Engineer: The target is a DprA winged helix domain-containing protein from Caulobacteraceae: MEDVLRALESFGGFREPERPFAPSPVPDTEIDAVRERVAALLSPTPVSRDELVRAAGAPASVVFAALVELTLAGRAELLPGGLVAGL

The starting binder is a nanobody: QVQLQESGGGLVQAGGSLRLSCTYSGQDSRLQGMGWFRQAPGKERETVATIFVSSGRTQYADAVKGRFTISRDNAKDTVYLEMNSLKPEDTAVYYCASVDMDRYGNLQENWGQGTQVTVSS

Modelled complex:
Amino acid sequence: MEDVLRALESFGGFREPERPFAPSPVPDTEIDAVRERVAALLSPTPVSRDELVRAAGAPASVVFAALVELTLAGRAELLPGGLVAGL
Amino acid sequence: QVQLQESGGGLVQAGGSLRLSCTYSGQDSRLQGMGWFRQAPGKERETVATIFVSSGRTQYADAVKGRFTISRDNAKDTVYLEMNSLKPEDTAVYYCASVDMDRYGNLQENWGQGTQVTVSS
């Protein structure tokens, strides 16, 4: 009984700083994997966001986040008409 | 339409600190992420630090990890770059850029005009 209470106090006090799990619906490693899959689908030939979502096999929200990351990293170019090209 | 305005650049001695600010305004736009970029004379523009709204993630170039911090103040529509332990090789024009979703669902990239940072020996 005391060990359980001390463990709960530890969660509240100090156990989370080492590697806290942020309240995120998607783990960082999955986001990184989807980003690299999306990057692999890009080429100088433009492709639509809908085609990227289908080909990457991930939720649209994760693919859009990956596109934002790739764009700000200089690895993707956003084009008119919702098209994307690889850099 | 999105507008970005950088400020906070200047001349500083090596080992010193600066804080860059980027004020963002975007009617009918939703901010998805922002980044700081830099271009030194004779070099290609490079990503320095990025912050993403939906994931809460930040990323840094290896050369600035542990020295620079990107942060966002939602109440003021401002993104900051805190630059500590500055080195002469950090000398560059620093640009702010954003990726926004417009009211039609399209992603758009926008850039500021840049602010000069000069680090003297």

Where do they meet?

Analyst: Mostly on the target's helices. Its Phe64, Val68, Thr71 and Leu72, with Leu78 on a strand, offer a largely hydrophobic surface to the binder's CDRs and framework. Nearby, the target's acidic Asp28, Asp32 and Glu69 face CDR2. Numbering is sequential along each chain, not an antibody scheme. All structures and binding outcomes here are computed, not measured.

Engineer: Every swap is in the binder, and each design is compared with the best so far, the template. What does R57S do?

Analyst: It ranks far lower. Arg57 in CDR2 forms salt bridges with the target's Asp28, Asp32 and Glu69 and rests against Ile31, though it also lies near the positive Arg35. Serine keeps no stable contact, and the pose moves. A short, neutral side chain presumably cannot serve that acidic cluster.

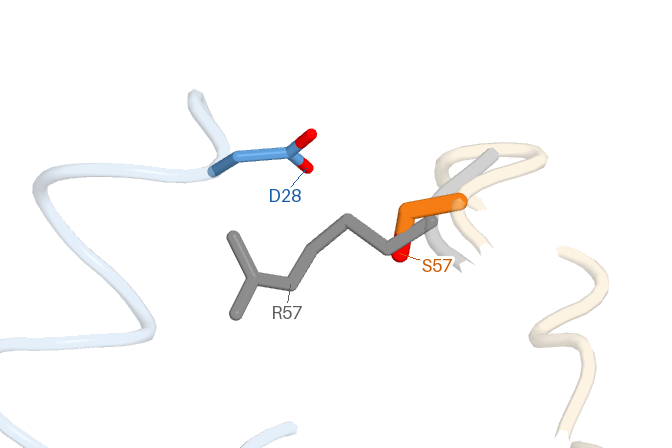
R57S near the target's Asp28, with the old side chain gray, the new one orange and target residues blue. Here and below, any dashes link polar atoms that lie close in one sampled model; only those that persist from model to model count as bonds in the text.

Engineer: And F52W, also in CDR2?

Analyst: Predicted binding is sharply reduced. Phe52 lies against the target's Val68, Glu69 and Leu72, whereas the tryptophan design cannot be placed reliably. The larger ring may not fit against this helix.

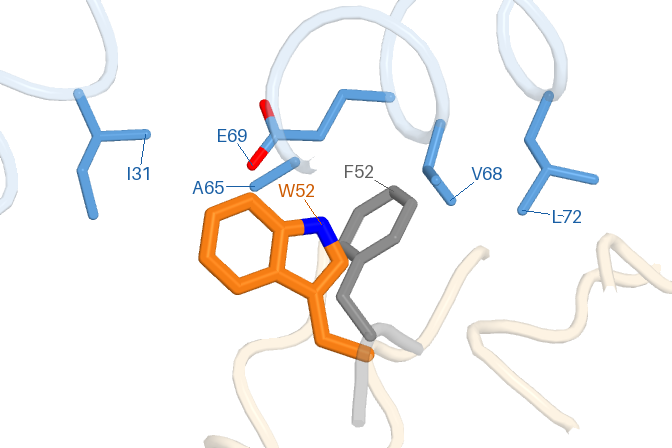
F52W overlaid on the template's pose, with the target's Val68, Glu69 and Leu72.

Engineer: What about R57I/V99M/N106Q?

Analyst: Computed binding goes down steeply, and no dependable pose emerges. Isoleucine cannot make Arg57's salt bridges. In CDR3, Val99 had been touching the target's Val68, Thr71 and Leu72, while Asn106 only grazed Arg49. Losing the arginine could be enough, but the swaps aren't separated.

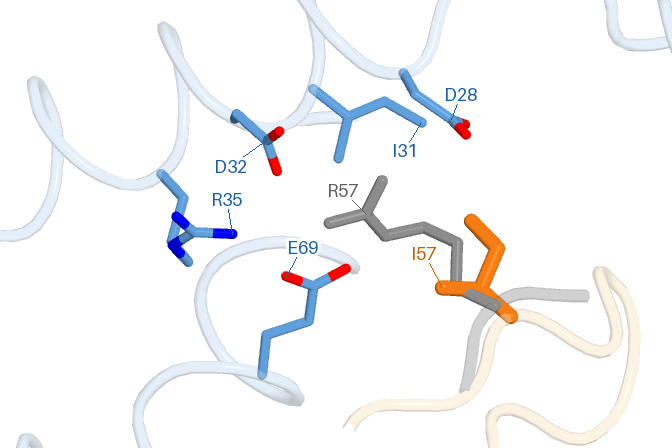
R57I overlaid on the template's pose, with the target's Asp28, Asp32 and Glu69.

Engineer: How does S55T/N106S/L107K fare?

Analyst: It ranks much lower, with an uncertain placement. Ser55 in CDR2 and Asn106 only brush the target, but Leu107 in CDR3 sits on the target's Val68 and Leu78. Putting lysine's charge on that greasy patch is a plausible cause, though unproven.

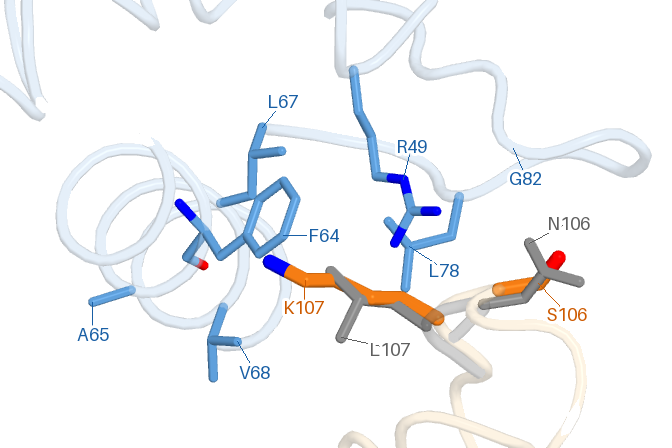
L107K and N106S overlaid on the template's pose, with the target's Arg49, Val68 and Leu78.

Engineer: What comes of M34A in CDR1?

Analyst: Predicted binding is improved, and this becomes the template. Methionine and alanine both just skim the target's Leu72, and the hydrogen bond from framework Thr47 to that leucine's backbone disappears. The contacts don't explain the gain.

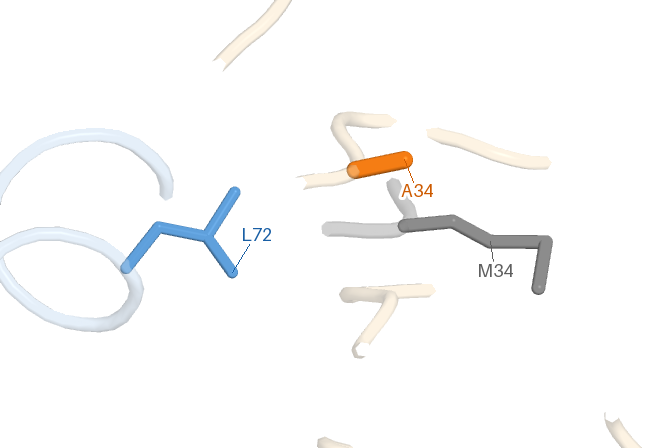
M34A beside the target's Leu72.

Engineer: Then A34M/S55L/V99W?

Analyst: That is predicted to impair binding severely. The binder adopts a different pose, where the restored Met34 has no lasting contact. Leu55 touches the target's Ile31, Ser61 and Val62 and makes a backbone hydrogen bond with Val26. Trp99 keeps Val68 and Leu72 but trades Thr71 for Phe64. New contacts need not mean a better fit, and this design also undoes a favorable swap.

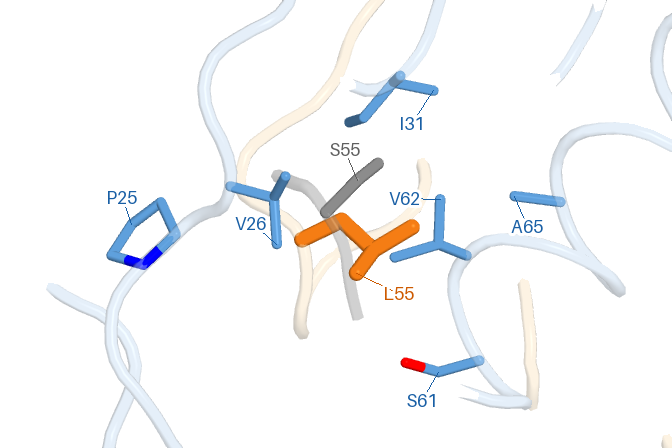
S55L in the new pose with the old binder overlaid, near the target's Val26, Ile31, Ser61 and Val62.

Engineer: What about A97V, at the base of CDR3?

Analyst: It ranks lower. Alanine only grazes the target's Leu72, while valine presses against it. The binder's Thr47 and Thr50 also gain contacts with that leucine, but the pose shifts. Perhaps the branched side chain nudges the binder out of a better position.

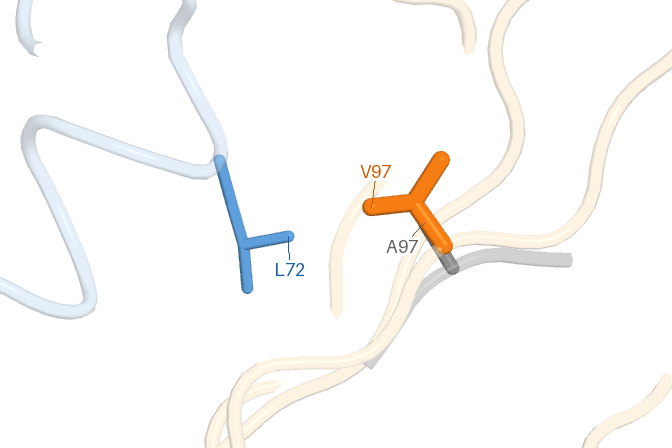
A97V beside the target's Leu72.

Engineer: And G35L/A97W/V99L?

Analyst: Computed binding goes far down, with no trustworthy pose. The binder's Gly35, Ala97 and Val99 all border the target's Leu72, and each swap adds bulk. Crowding is likely, though no single swap can be blamed.

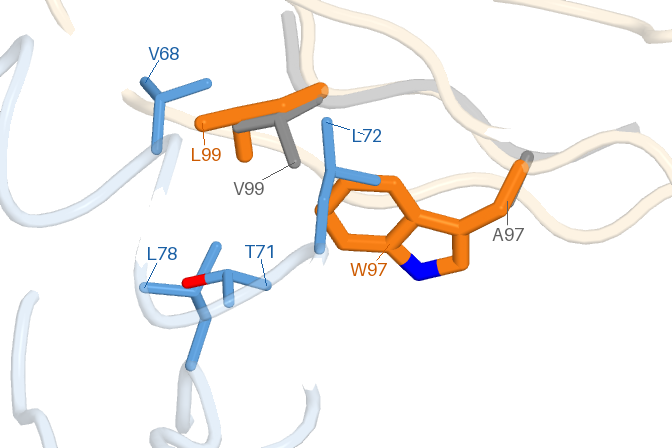
V99L and A97W overlaid on the template's pose, with the target's Val68, Thr71, Leu72 and Leu78.

Engineer: How does L107Y do?

Analyst: Predicted binding is reduced. In this template, Leu107 touches the target's Leu67, Val68 and Leu78. Tyrosine keeps the latter two and reaches Arg49 and Phe64, but gives up Leu67. As the pose moves, the binder's Arg57 picks up Ile31 and its Met101 loses Phe64. The ring may displace useful packing.

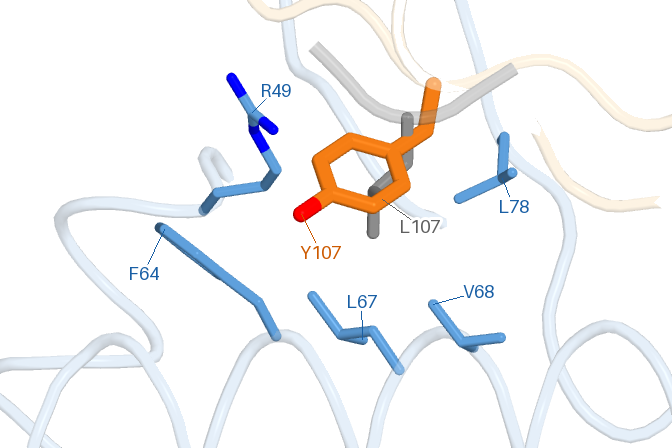
L107Y among the target's Arg49, Phe64, Leu67, Val68 and Leu78.

Engineer: What does V53A in CDR2 do?

Analyst: The design ranks lower. Neither side chain has a consistent target contact, yet the pose shifts, and the binder's Thr47 regains its hydrogen bond. Valine might support the loop's shape, but the contacts give no answer.

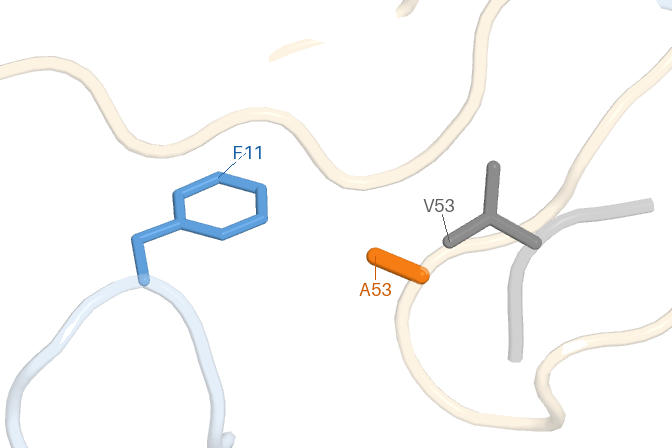
V53A with the target's Phe11.

Engineer: And Q32M/G33A/R103P?

Analyst: Predicted binding is greatly reduced. In CDR1, Met32 touches the target's Val68 as glutamine did, and Ala33 skims Val68 and Leu72 as glycine did. In CDR3, Pro103 brushes the target's Pro17, where arginine had no regular partner. The pose shifts and the binder's Leu107 loses Leu67. Removing a glycine and adding a proline both restrict the backbone, so altered loop shape is one possibility.

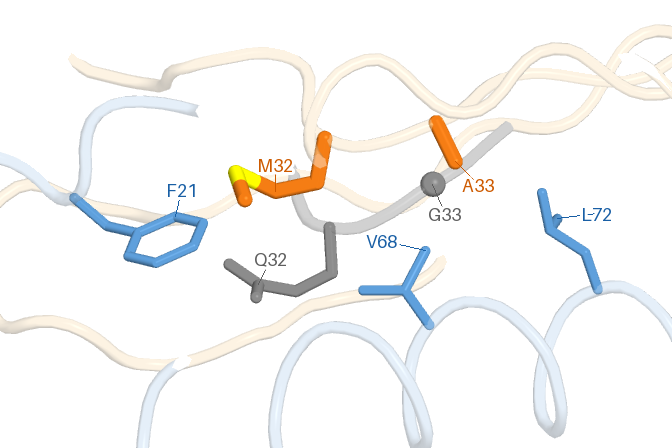
Q32M and G33A with the target's Phe21, Val68 and Leu72.

Engineer: What about A97T?

Analyst: Computed binding goes down. Threonine, like alanine, makes only glancing contact with the target's Leu72, and the pose moves. Since valine also lowers the ranking, branching may be the trouble, whether the side chain is polar or not.

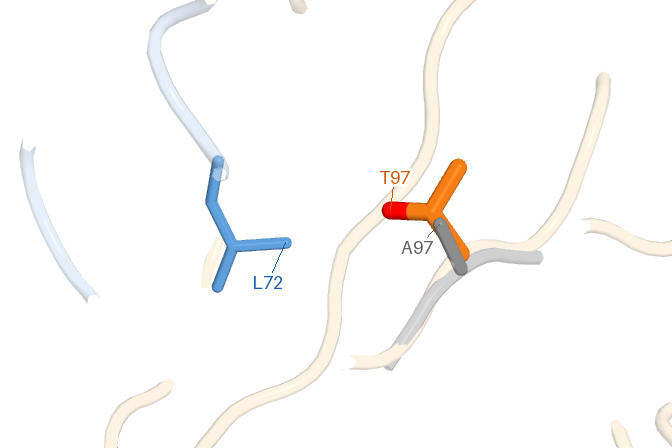
A97T beside the target's Leu72.

Engineer: And V53Y?

Analyst: This is predicted to impair binding. Tyrosine finds no stable target contact either, and the pose shifts. With both a smaller and a larger residue ranking below valine, I suspect a role within the binder itself.

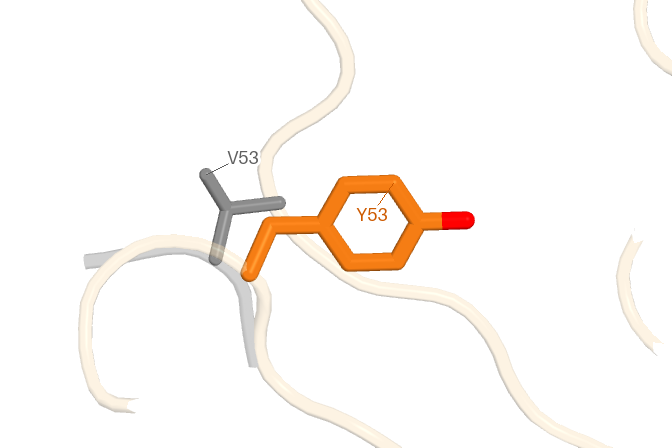
V53Y, with no target residue near enough to draw.

Engineer: What happens with Q108H in CDR3?

Analyst: Predicted binding is essentially unchanged, so the template stays. The pose moves, but both side chains merely graze the target's Leu78. This peripheral position seems to accept either polar residue.

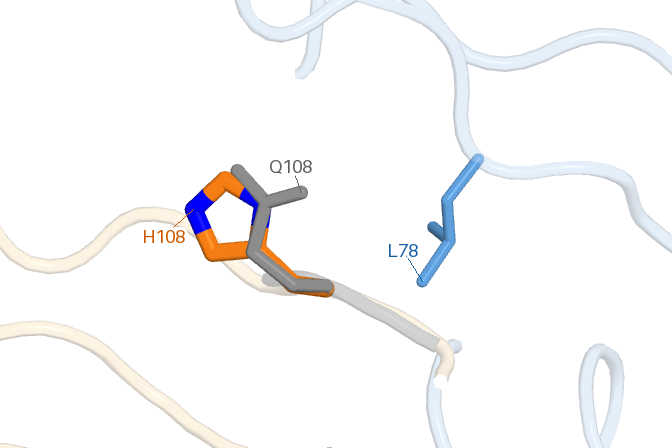
Q108H beside the target's Leu78.

Engineer: How about F52M/S54A/E109L?

Analyst: It ranks higher and becomes the template. Met52 keeps the target's Val68 and Glu69, exchanging Leu72 for Ala65. Ala54 drops serine's faint contacts with Pro25 and Ala65, and Leu109 in CDR3 rests on Thr71 as glutamate did. In the shifted pose, the binder's Thr47 hydrogen-bonds to Leu72's backbone, Thr50 leans on Leu72, and Arg57 meets Ile31. Flexible methionine may follow the helix better, and leucine may suit Thr71's methyl group, but the credit belongs to the set.

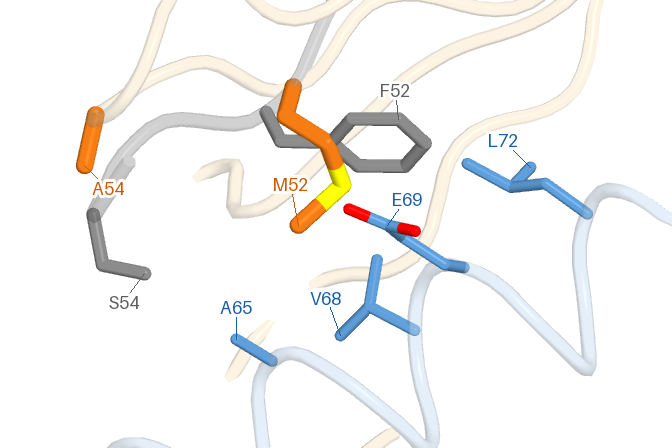
F52M and S54A with the target's Ala65, Val68, Glu69 and Leu72.

Engineer: From there, what does L109G do?

Analyst: Computed binding goes down. Glycine gives up the contact with the target's Thr71 and only skims Leu78, while the binder's Leu107 loses Phe64. A side chain here appears useful, although this doesn't show that leucine beats glutamate.

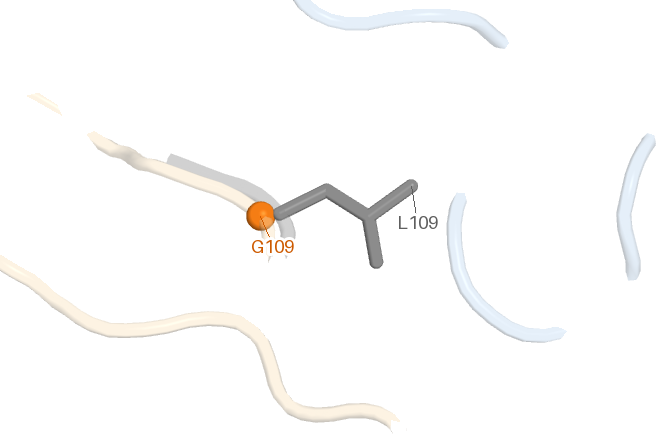
L109G in the new pose with the old binder overlaid and no target residue near enough to draw.

Engineer: And R30E/R57K/A97P?

Analyst: That design ranks far lower. Position 30 in CDR1 stays out of regular contact. Lys57 keeps salt bridges to the target's Asp32 and Glu69 but loses Asp28 and Ile31. Pro97 presses on Leu72, and the binder's Met101 and Leu107 both leave Phe64. Lysine may span the acidic cluster less well than arginine's broad guanidinium group, but the other swaps could matter as much.

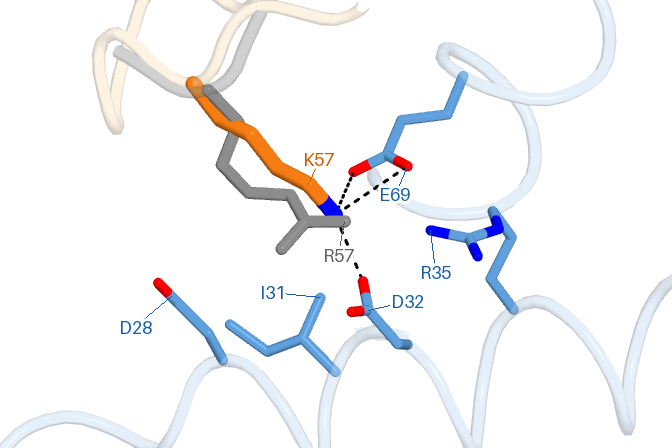
R57K with the target's Asp28, Ile31, Asp32, Arg35 and Glu69.

Engineer: What about G35Y?

Analyst: It is predicted to impair binding heavily. Gly35 sits at the edge of contact with the target's Leu72, and with tyrosine no reliable pose is found. There is probably little room for a side chain, which also fits the earlier design carrying leucine here.

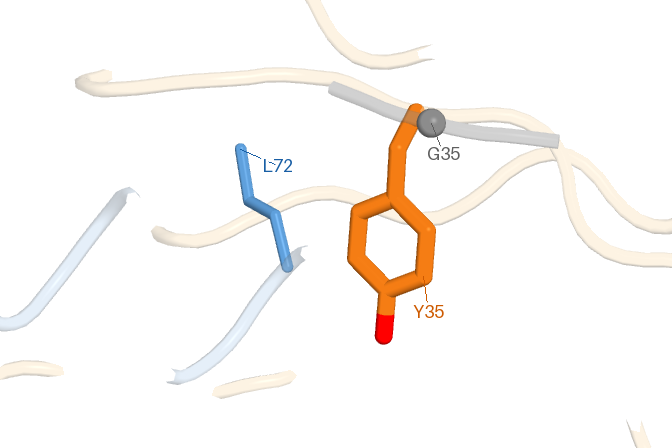
G35Y with the target's Leu72.

Engineer: And G33S?

Analyst: Predicted binding is reduced by a wide margin. Serine skims the target's Val68 and Leu72 just as glycine does. The binder's Thr47 loses its hydrogen bond, but that also happens with M34A, so it is a weak explanation. Tight space or a backbone shape needing glycine would fit both this design and the one with Ala33.

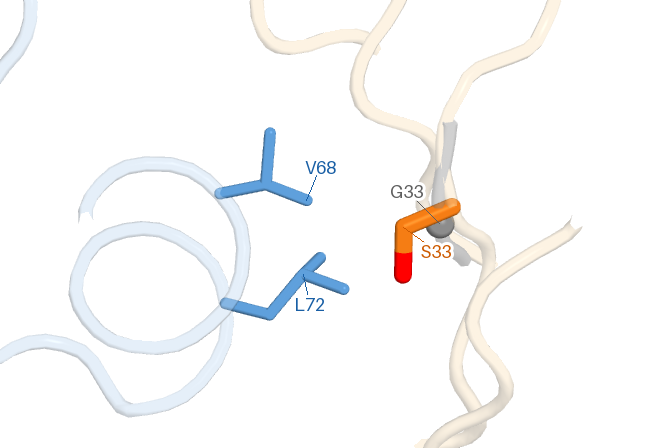
G33S with the target's Val68 and Leu72.

Engineer: Which design comes out best overall?

Analyst: The one carrying M34A/F52M/S54A/E109L. It ranks far higher than the start, and its interface is predicted with confidence.

Its sequence is: QVQLQESGGGLVQAGGSLRLSCTYSGQDSRLQGAGWFRQAPGKERETVATIMVASGRTQYADAVKGRFTISRDNAKDTVYLEMNSLKPEDTAVYYCASVDMDRYGNLQLNWGQGTQVTVSS

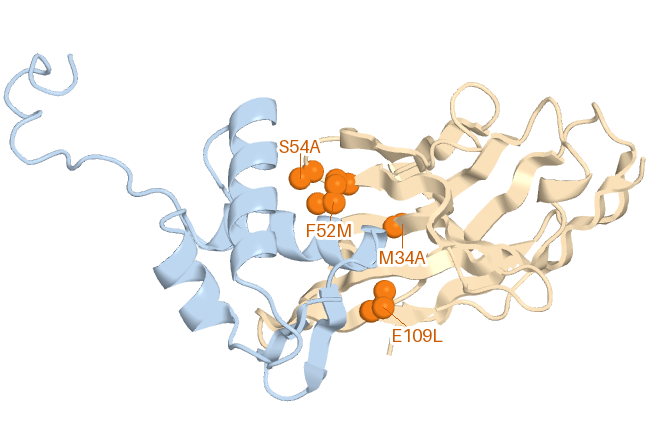
The final complex, with the target pale blue, the binder pale orange and side chains that differ from the start as orange spheres.

Engineer: So what does this target want from a binder?

Analyst: The predictions favor arginine at binder position 57, reaching the target's Asp28, Asp32 and Glu69, together with close packing around its Val68 and Leu72. Moderately sized hydrophobic residues supply much of that: Met52 along the helix, Val99 on Val68, Thr71 and Leu72, Met101 on Phe64, Leu107 on Phe64, Val68 and Leu78, and Leu109 on Thr71. The binder's Gln32, Phe37, Thr47 and Thr50 complete that surface, and its Gly105 backbone hydrogen-bonds to the target's Arg49, though none of these is varied alone.

They also favor small binder residues near the target's Leu72, with glycine at 33 and 35 and alanine at 34 and 97, and keeping Val53 despite its lack of contact. They argue against losing Arg57, tryptophan at 52, tyrosine at 35 or 107, branching at 97 and glycine at 109. Lysine at 107 and larger residues at 99 look unpromising too, but appear only in combinations.